# Reading a nanobody interface on a MYG1 family protein

The target is a MYG1 family protein from Bacillota, possibly just one domain of it. Its site combines several helices with neighboring loops and offers both hydrophobic and charged side chains.

Target sequence: MSMQVPKNGFTHGGKFHADDVFSTALLRILRPDFTVTRGFSVPENFDGIVYDIGNGPFDHHAADRAERPNGIPYAAFGLLWKEFGAQLVGENQARLLDENFVQPLDLNDNTGESCLLADAIGGFNPLWDQPQDPDACFARAVDFAQVILENNIEA

Starting nanobody: QVQLVEYGGGSVQAGGYLRLSCVASGSISRFFELGWYRQAPGKERELVASIVGRDFLTYADSVKGRFTISRDNAKNTVYLQMNSLKPEDTAVYYCAAKYAGRLTLDYWGQGTQVTVSS

Predicted structure:
């Protein structure tokens, strides 16, 4: 049987980026009833998948950050795609989507290299002078990212 | 439009088994997600099992190891093999599907009743 995605996830709070948004979208695609909690420290004994925080297998903030053979560093989204992508689309398409879709997002997250899709996702964050719920803004960004990711998978 | 029809529901004693079938009126190979959902009286509809993309399978924690989802694209049919049935599995079971790029499941069957007696 394929690896299971748990129902519950945990990722960082505060300002969100394409990395944590697309990571969440991928997990929700894989597990349709997936739910996420956002916070600043991982709860002790968290029963779920932790990503983009906490120095686990799906976090890229540690000093020994993994890289692809071509030198492009992984972010959390790329680590999740590496784990799950081939089962979702097959090995050849997983490699192509990594090269053409995932790597630009991972590079932007790790280095600040320009990426228009990442800028679009960043535009979902609350405005500094308006009373907006950051978790609702995040959920809208995840909805947007899910549509994009599913269509890129199906193309 | 593709229509989905569930078969195989019924009454069974605890510890028993049932196999549900969901027969589609058209090709199922184009769906991005195929799944089984259930709704017990007074409860919200919940995921039981899904097939996403090529063959990524997911199971609710309450059924993991007891239920198996599968499909036969040639027969346009999705299956749910339910073993070691418990009274808490009693529900109406729905087959559901969507194409890629949708945020909700657009295709649902009418449901089939499963009743598990203690």

Numbering runs sequentially along each chain rather than by an antibody scheme. Every structure and every effect on binding here is computed, not measured.

At the start, the binder's CDR2 loop lies against target residues Ile29 to Pro32 and Gln87 to Gly90. CDR3 meets the target helix carrying Glu150, and CDR1 reaches between the two areas.

## 1. S50V/V52A/Y59H

Is S50V/V52A/Y59H predicted to make this nanobody a weaker binder?

Prediction: Yes, much weaker.

In the starting CDR2, Ser50 rests against target Pro32, Val52 against target Ile29 and Leu88, and the Tyr59 backbone hydrogen-bonds to target Gln4. The mutant cannot be placed reliably. Alanine may leave a hydrophobic gap, but no swap can be singled out. The start remains the running best.

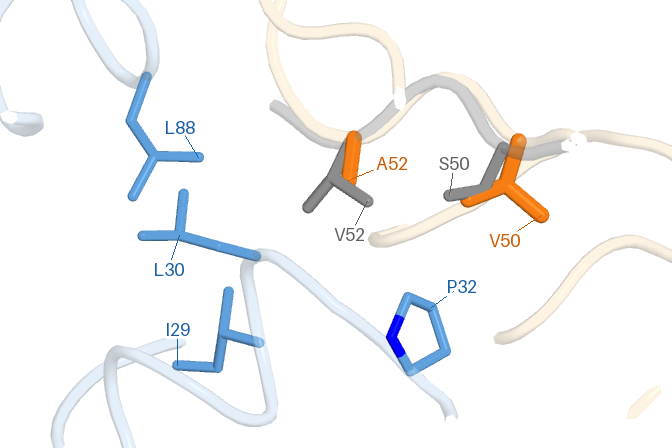
V52A and S50V laid onto the earlier pose, with old side chains gray, new ones orange, and target Ile29, Leu30, Pro32 and Leu88 blue. Only one of the repeated predictions is pictured each time, with dashes for its possible hydrogen bonds; only those that persist from model to model count as bonds in the text.

## 2. E33F/L57N

Does E33F/L57N make the modelled association less stable?

Prediction: No, it becomes more stable.

In CDR1, Phe33 contacts target Pro32 as glutamate did, and a nonpolar ring plausibly suits proline better than a charge does. CDR2 position 57 only grazes target Gln4 either way, while binder Tyr59 loses its bond to that residue. Both swaps carry forward.

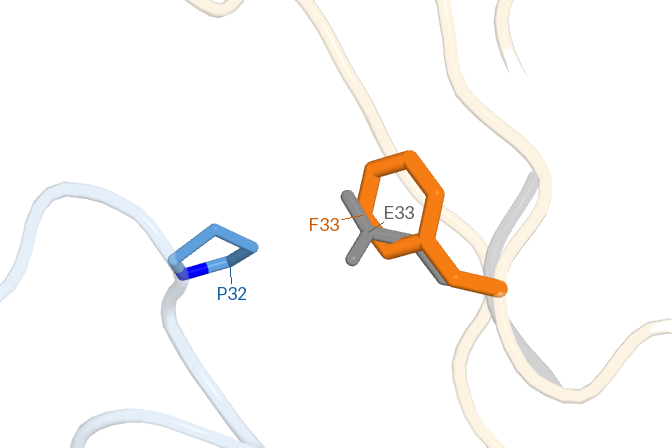
E33F beside target Pro32.

## 3. F33L/N57L/Y99R

Suppose you might order F33L/N57L/Y99R. Should you expect better or worse binding than from the running best?

Prediction: Better; binding improves.

Binder Leu33 keeps the contact with target Pro32. The restored Leu57 makes a backbone hydrogen bond to target Gln4, and binder Tyr59 regains its own. In CDR3, Arg99 hardly reaches target Glu150, like the tyrosine before it, though opposite charges may help at a distance. All three swaps are kept and share the credit.

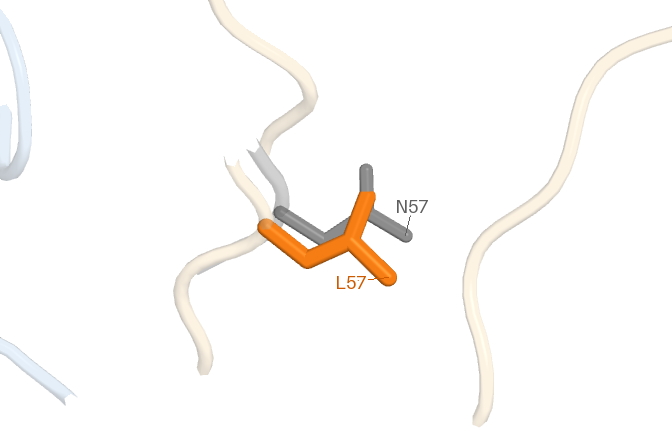
N57L, with no target residue near enough to draw.

## 4. L33I/F56V

A quick check on L33I/F56V: gain, loss, or wash?

Prediction: A large loss.

Binder Ile33 nearly lets go of target Pro32. In CDR2, Phe56 spans target Val5, Leu30, Phe84, Gln87 and Leu88, whereas valine misses Val5 and Phe84. Binder Val52 also trades target Leu88 for Pro32. Thinner packing without new hydrogen bonds may explain the drop.

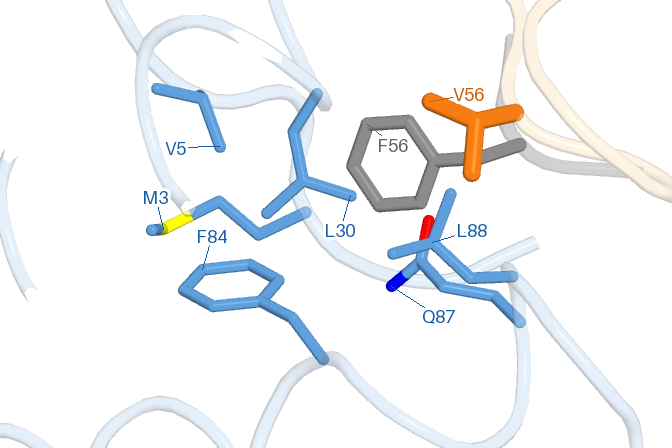
F56V among target Val5, Leu30, Phe84, Gln87 and Leu88.

## 5. L33V/G101R

Does L33V/G101R weaken predicted binding?

Prediction: Yes, greatly.

Binder Val33, branched near the backbone like isoleucine, only skims target Pro32. In CDR3, Arg101 keeps glycine's backbone hydrogen bond to target Glu150 and adds a bond to Asn151. However, binder Ala100 comes off target Glu150, and binder Phe32 off target Glu154. The added bond apparently cannot repay the lost packing.

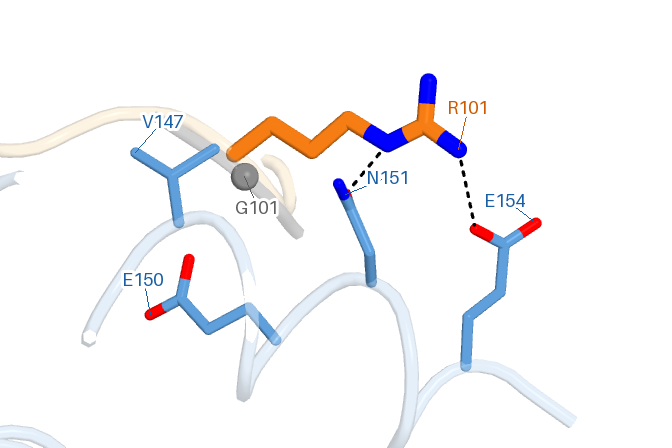
G101R near target Val147, Glu150, Asn151 and Glu154.

## 6. F56N

Does F56N destabilize the computed complex?

Prediction: No, stability is about the same.

Binder Asn56 gives up target Val5 and Phe84 but hydrogen-bonds to Gln87 and the Leu30 backbone. Elsewhere, the salt bridge from framework Asp61 to target Arg31 disappears. Polar bonds seem able to compensate for the ring's packing. The running best keeps Phe56.

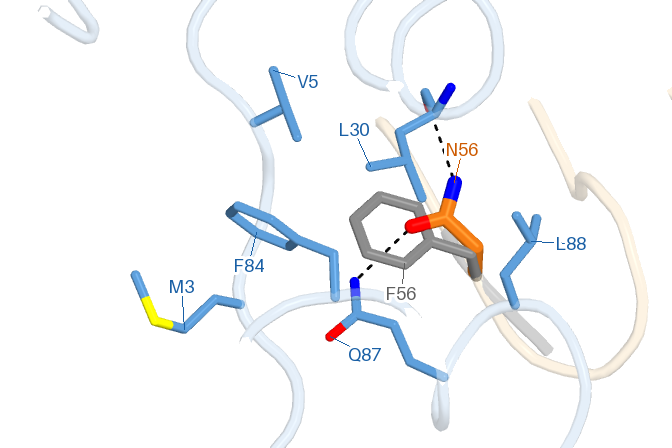
F56N with target Val5, Leu30, Phe84, Gln87 and Leu88.

## 7. K98R/G101T

Would you expect K98R/G101T to bind better or worse than the running best?

Prediction: Far worse.

Binder Arg98 preserves lysine's salt bridge to target Glu150. Binder Thr101 retains the backbone bond there and touches target Asn151. As in mutant 5, binder Ala100 and Phe32 lose contacts with this helix, suggesting that a side chain at 101 disturbs the fit. Binder Asp61 also loses its salt bridge.

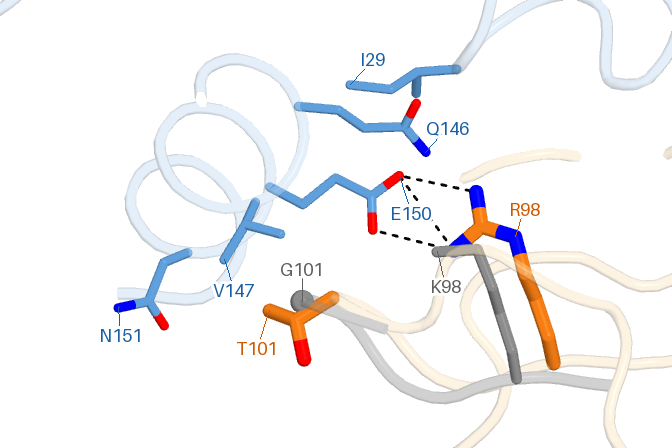
G101T and K98R near target Gln146, Val147, Glu150 and Asn151.

## 8. K98R

And K98R alone: gain, loss, or wash?

Prediction: A wash.

Either positive side chain pairs with target Glu150, and binder Lys98 stays. This points to G101T as the damaging swap in mutant 7, at least alongside arginine. Binder Phe32 loses target Glu154 here too, so that contact alone is unlikely to explain the earlier drops.

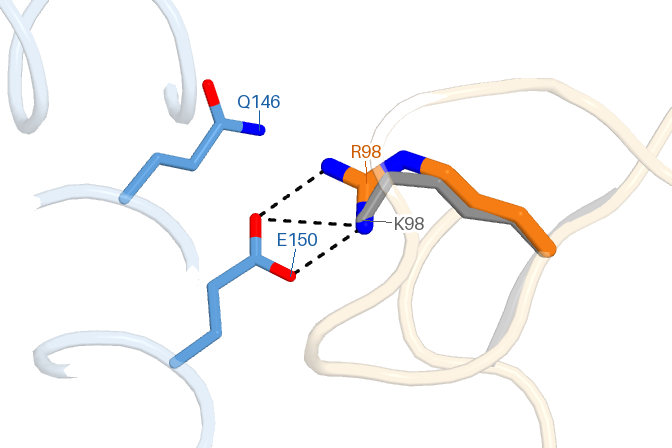
K98R beside target Gln146 and Glu150.

## 9. R54I/G101H

Is R54I/G101H expected to make a weaker binder?

Prediction: Yes, far weaker.

In CDR2, Ile54 keeps arginine's backbone bond with target Leu88, while its packing shifts from Val89 and Gly90 to Leu88 and Val89. Binder His101 hydrogen-bonds to target Asn151, but binder Ala100 again leaves target Glu150. The pattern casts suspicion on replacing glycine, although R54I may contribute.

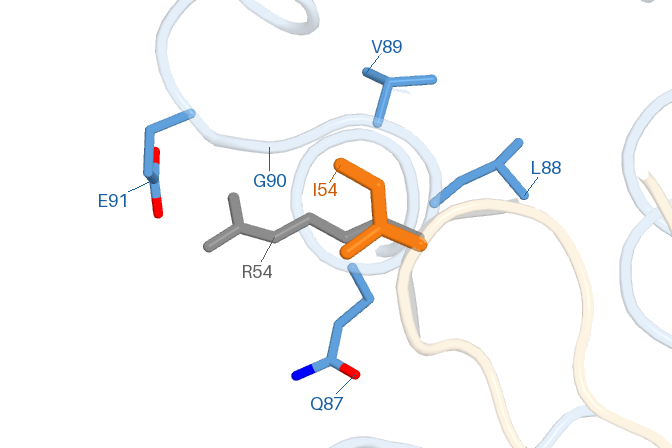
R54I along target Gln87 to Glu91.

## 10. S50I

Does S50I make the modelled association less stable?

Prediction: No, more stable.

In the running best, Ser50 only brushes target Leu30 and Pro32. Isoleucine settles against Pro32, probably filling spare room with nonpolar surface. Binder Val52 gains target Leu30 and binder Phe56 gains a backbone bond with target Gln87, though framework Leu47 leaves target Asp33. This mutant becomes the running best.

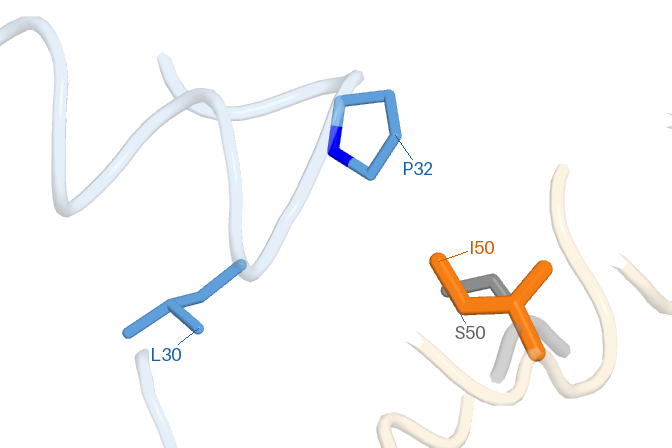
S50I beside target Leu30 and Pro32.

## 11. R54W/A100Y

If you order R54W/A100Y, should you expect better or worse binding?

Prediction: Worse; binding drops sharply.

Binder Trp54 reproduces arginine's contacts with target Leu88, Val89 and Gly90. In CDR3, Ala100 sits against target Glu150 and Glu154, whereas tyrosine meets Ile153 and Glu154. The ring may be too bulky, but these modest contact changes do not fully explain the drop.

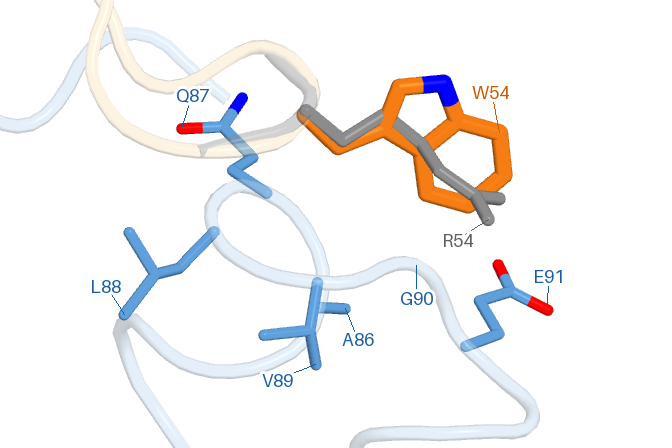
R54W along target Ala86 to Glu91.

## 12. I50T/V52Y/G53P

Your call on I50T/V52Y/G53P: gain, loss, or wash?

Prediction: A heavy loss.

Binder Thr50 scarcely reaches target Pro32. Binder Tyr52 bonds to the target Ile29 backbone but loses Leu30, and binder Pro53 has no lasting contact where glycine grazed target Leu88. Backbone bonds from binder Arg54 and Asp55 to target Leu88 and Gln87 vanish, perhaps because rigid proline or bulky tyrosine reshapes CDR2.

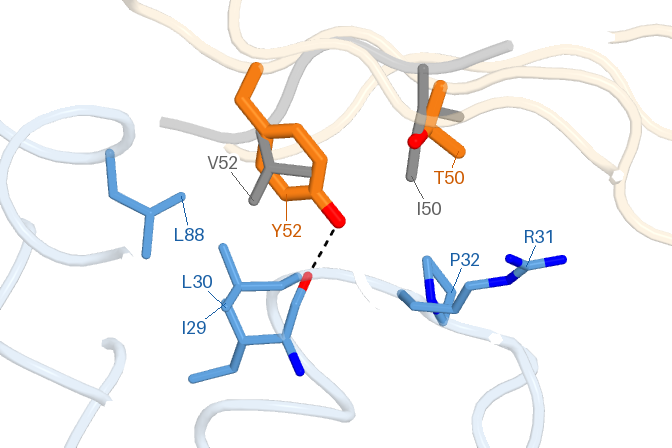
V52Y and I50T with target Ile29 to Pro32 and Leu88.

## 13. I50M/V52F/Y59F

Does I50M/V52F/Y59F weaken computed binding?

Prediction: Yes, severely.

No dependable pose emerges, so the new contacts are unknown. Binder Tyr59 is marginal beforehand, while Ile50 and Val52 fit against target Pro32, Ile29, Leu30 and Leu88. Crowding by longer or larger side chains is plausible but unproven.

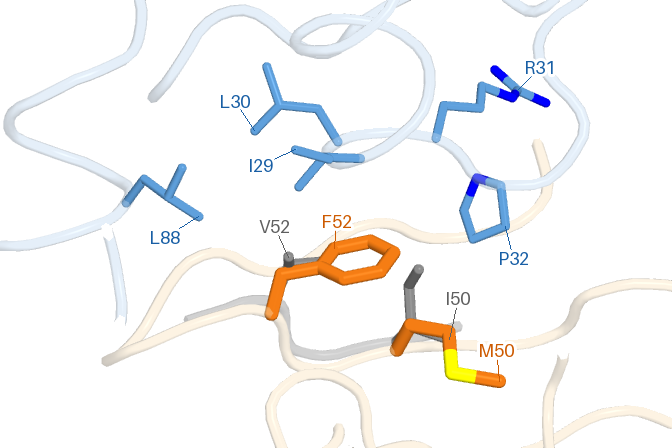
V52F and I50M with target Ile29 to Pro32 and Leu88.

## 14. F56S/A100Q

Does F56S/A100Q make the predicted complex less stable?

Prediction: Yes, much less stable.

Binder Ser56 hydrogen-bonds to target Gln87 but abandons Val5, Phe84 and, unlike asparagine, Leu30. Binder Gln100 gains a bond to the target Glu150 backbone and loses Glu154. Binder Val52 also leaves target Leu30, so uncovering that leucine may be costly, though either swap could be responsible.

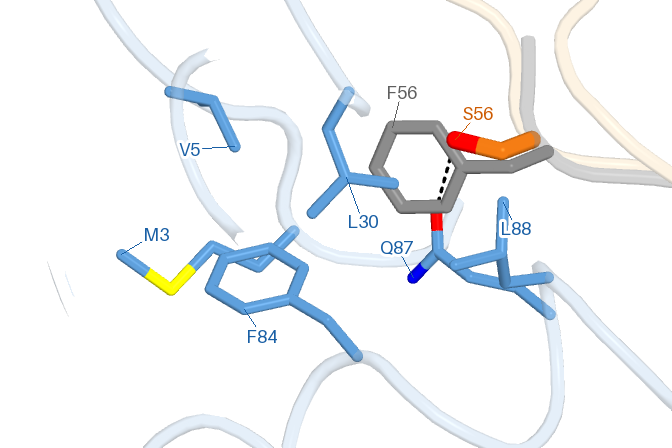
F56S among target Val5, Leu30, Phe84, Gln87 and Leu88.

## 15. L33Y/G101N

Is L33Y/G101N expected to bind better or worse than the running best?

Prediction: Much worse.

Binder Tyr33 stays on target Pro32 and adds hydrogen bonds to Glu150 and the Ile29 backbone. Yet binder Asn101 loses glycine's bond to target Glu150, binder Lys98 loses its salt bridge, and binder Leu103 leaves target Asp143. Tyrosine may compete for the glutamate, or asparagine may unseat CDR3.

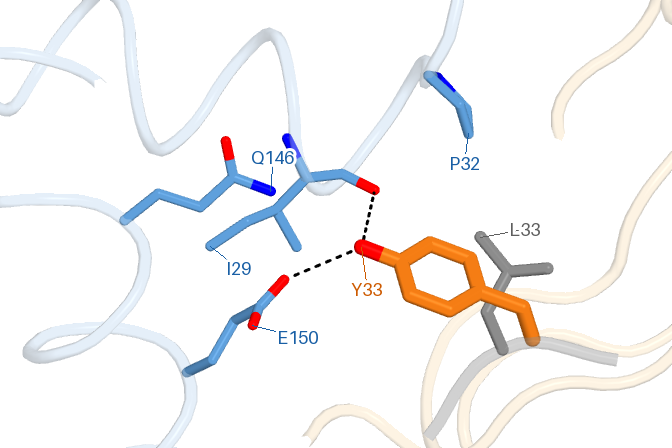
L33Y near target Ile29, Pro32, Gln146 and Glu150.

## 16. I50L/Y59D/A100D

A quick check on I50L/Y59D/A100D: gain, loss, or wash?

Prediction: A loss.

The nanobody adopts a different pose, with its Leu50 on target Asp119 and Ala120 instead of Pro32. Neither new aspartate holds a steady contact. Binder Ala100 previously faced target Glu150 and Glu154, so charge repulsion may contribute to the move.

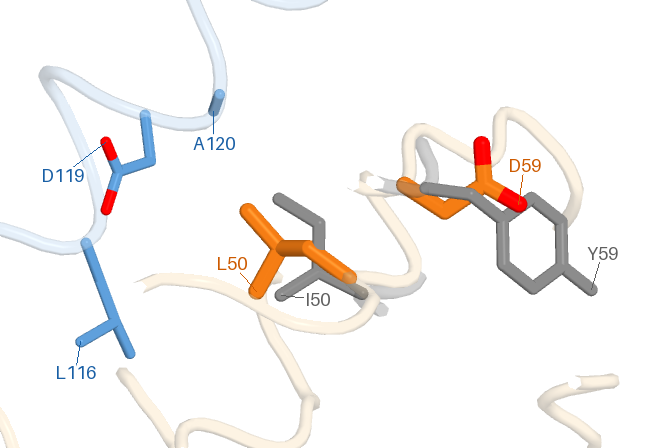
I50L and Y59D, with the old binder laid onto the new pose, near target Leu116, Asp119 and Ala120.

## What the predictions favor

The overall best is mutant 10, which carries E33L/S50I/Y99R relative to the start. It is predicted to bind far better, with a confidently modelled interface.

Final nanobody: QVQLVEYGGGSVQAGGYLRLSCVASGSISRFFLLGWYRQAPGKERELVAIIVGRDFLTYADSVKGRFTISRDNAKNTVYLQMNSLKPEDTAVYYCAAKRAGRLTLDYWGQGTQVTVSS

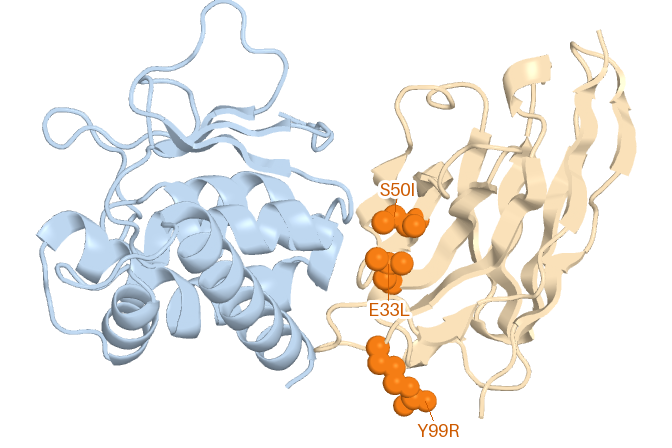
The final complex, with the target pale blue, the binder pale orange and side chains that differ from the start as orange spheres.

The predictions favor nonpolar side chains that reach target Pro32: leucine at binder position 33 and isoleucine at 50, the only swap to improve the design by itself. In CDR2, compact Val52 and aromatic Phe56 cover the patch around target Leu30 and Leu88, although hydrogen-bonding asparagine is tolerated at 56. The backbone of binder residues 54 to 56 pairs with target Gln87 and Leu88.

At target Glu150, the predictions favor a positive charge at binder position 98, small Ala100 and Gly101, with binder Phe32 and Leu103 adding packing along that helix.

They argue against replacing binder Val52, Ala100 or Gly101, and against isoleucine or valine at 33, though all these warnings come from combined swaps. Extra hydrogen bonds bring no predicted gain in the mutants that also disturb the fit along the target's Glu150 helix.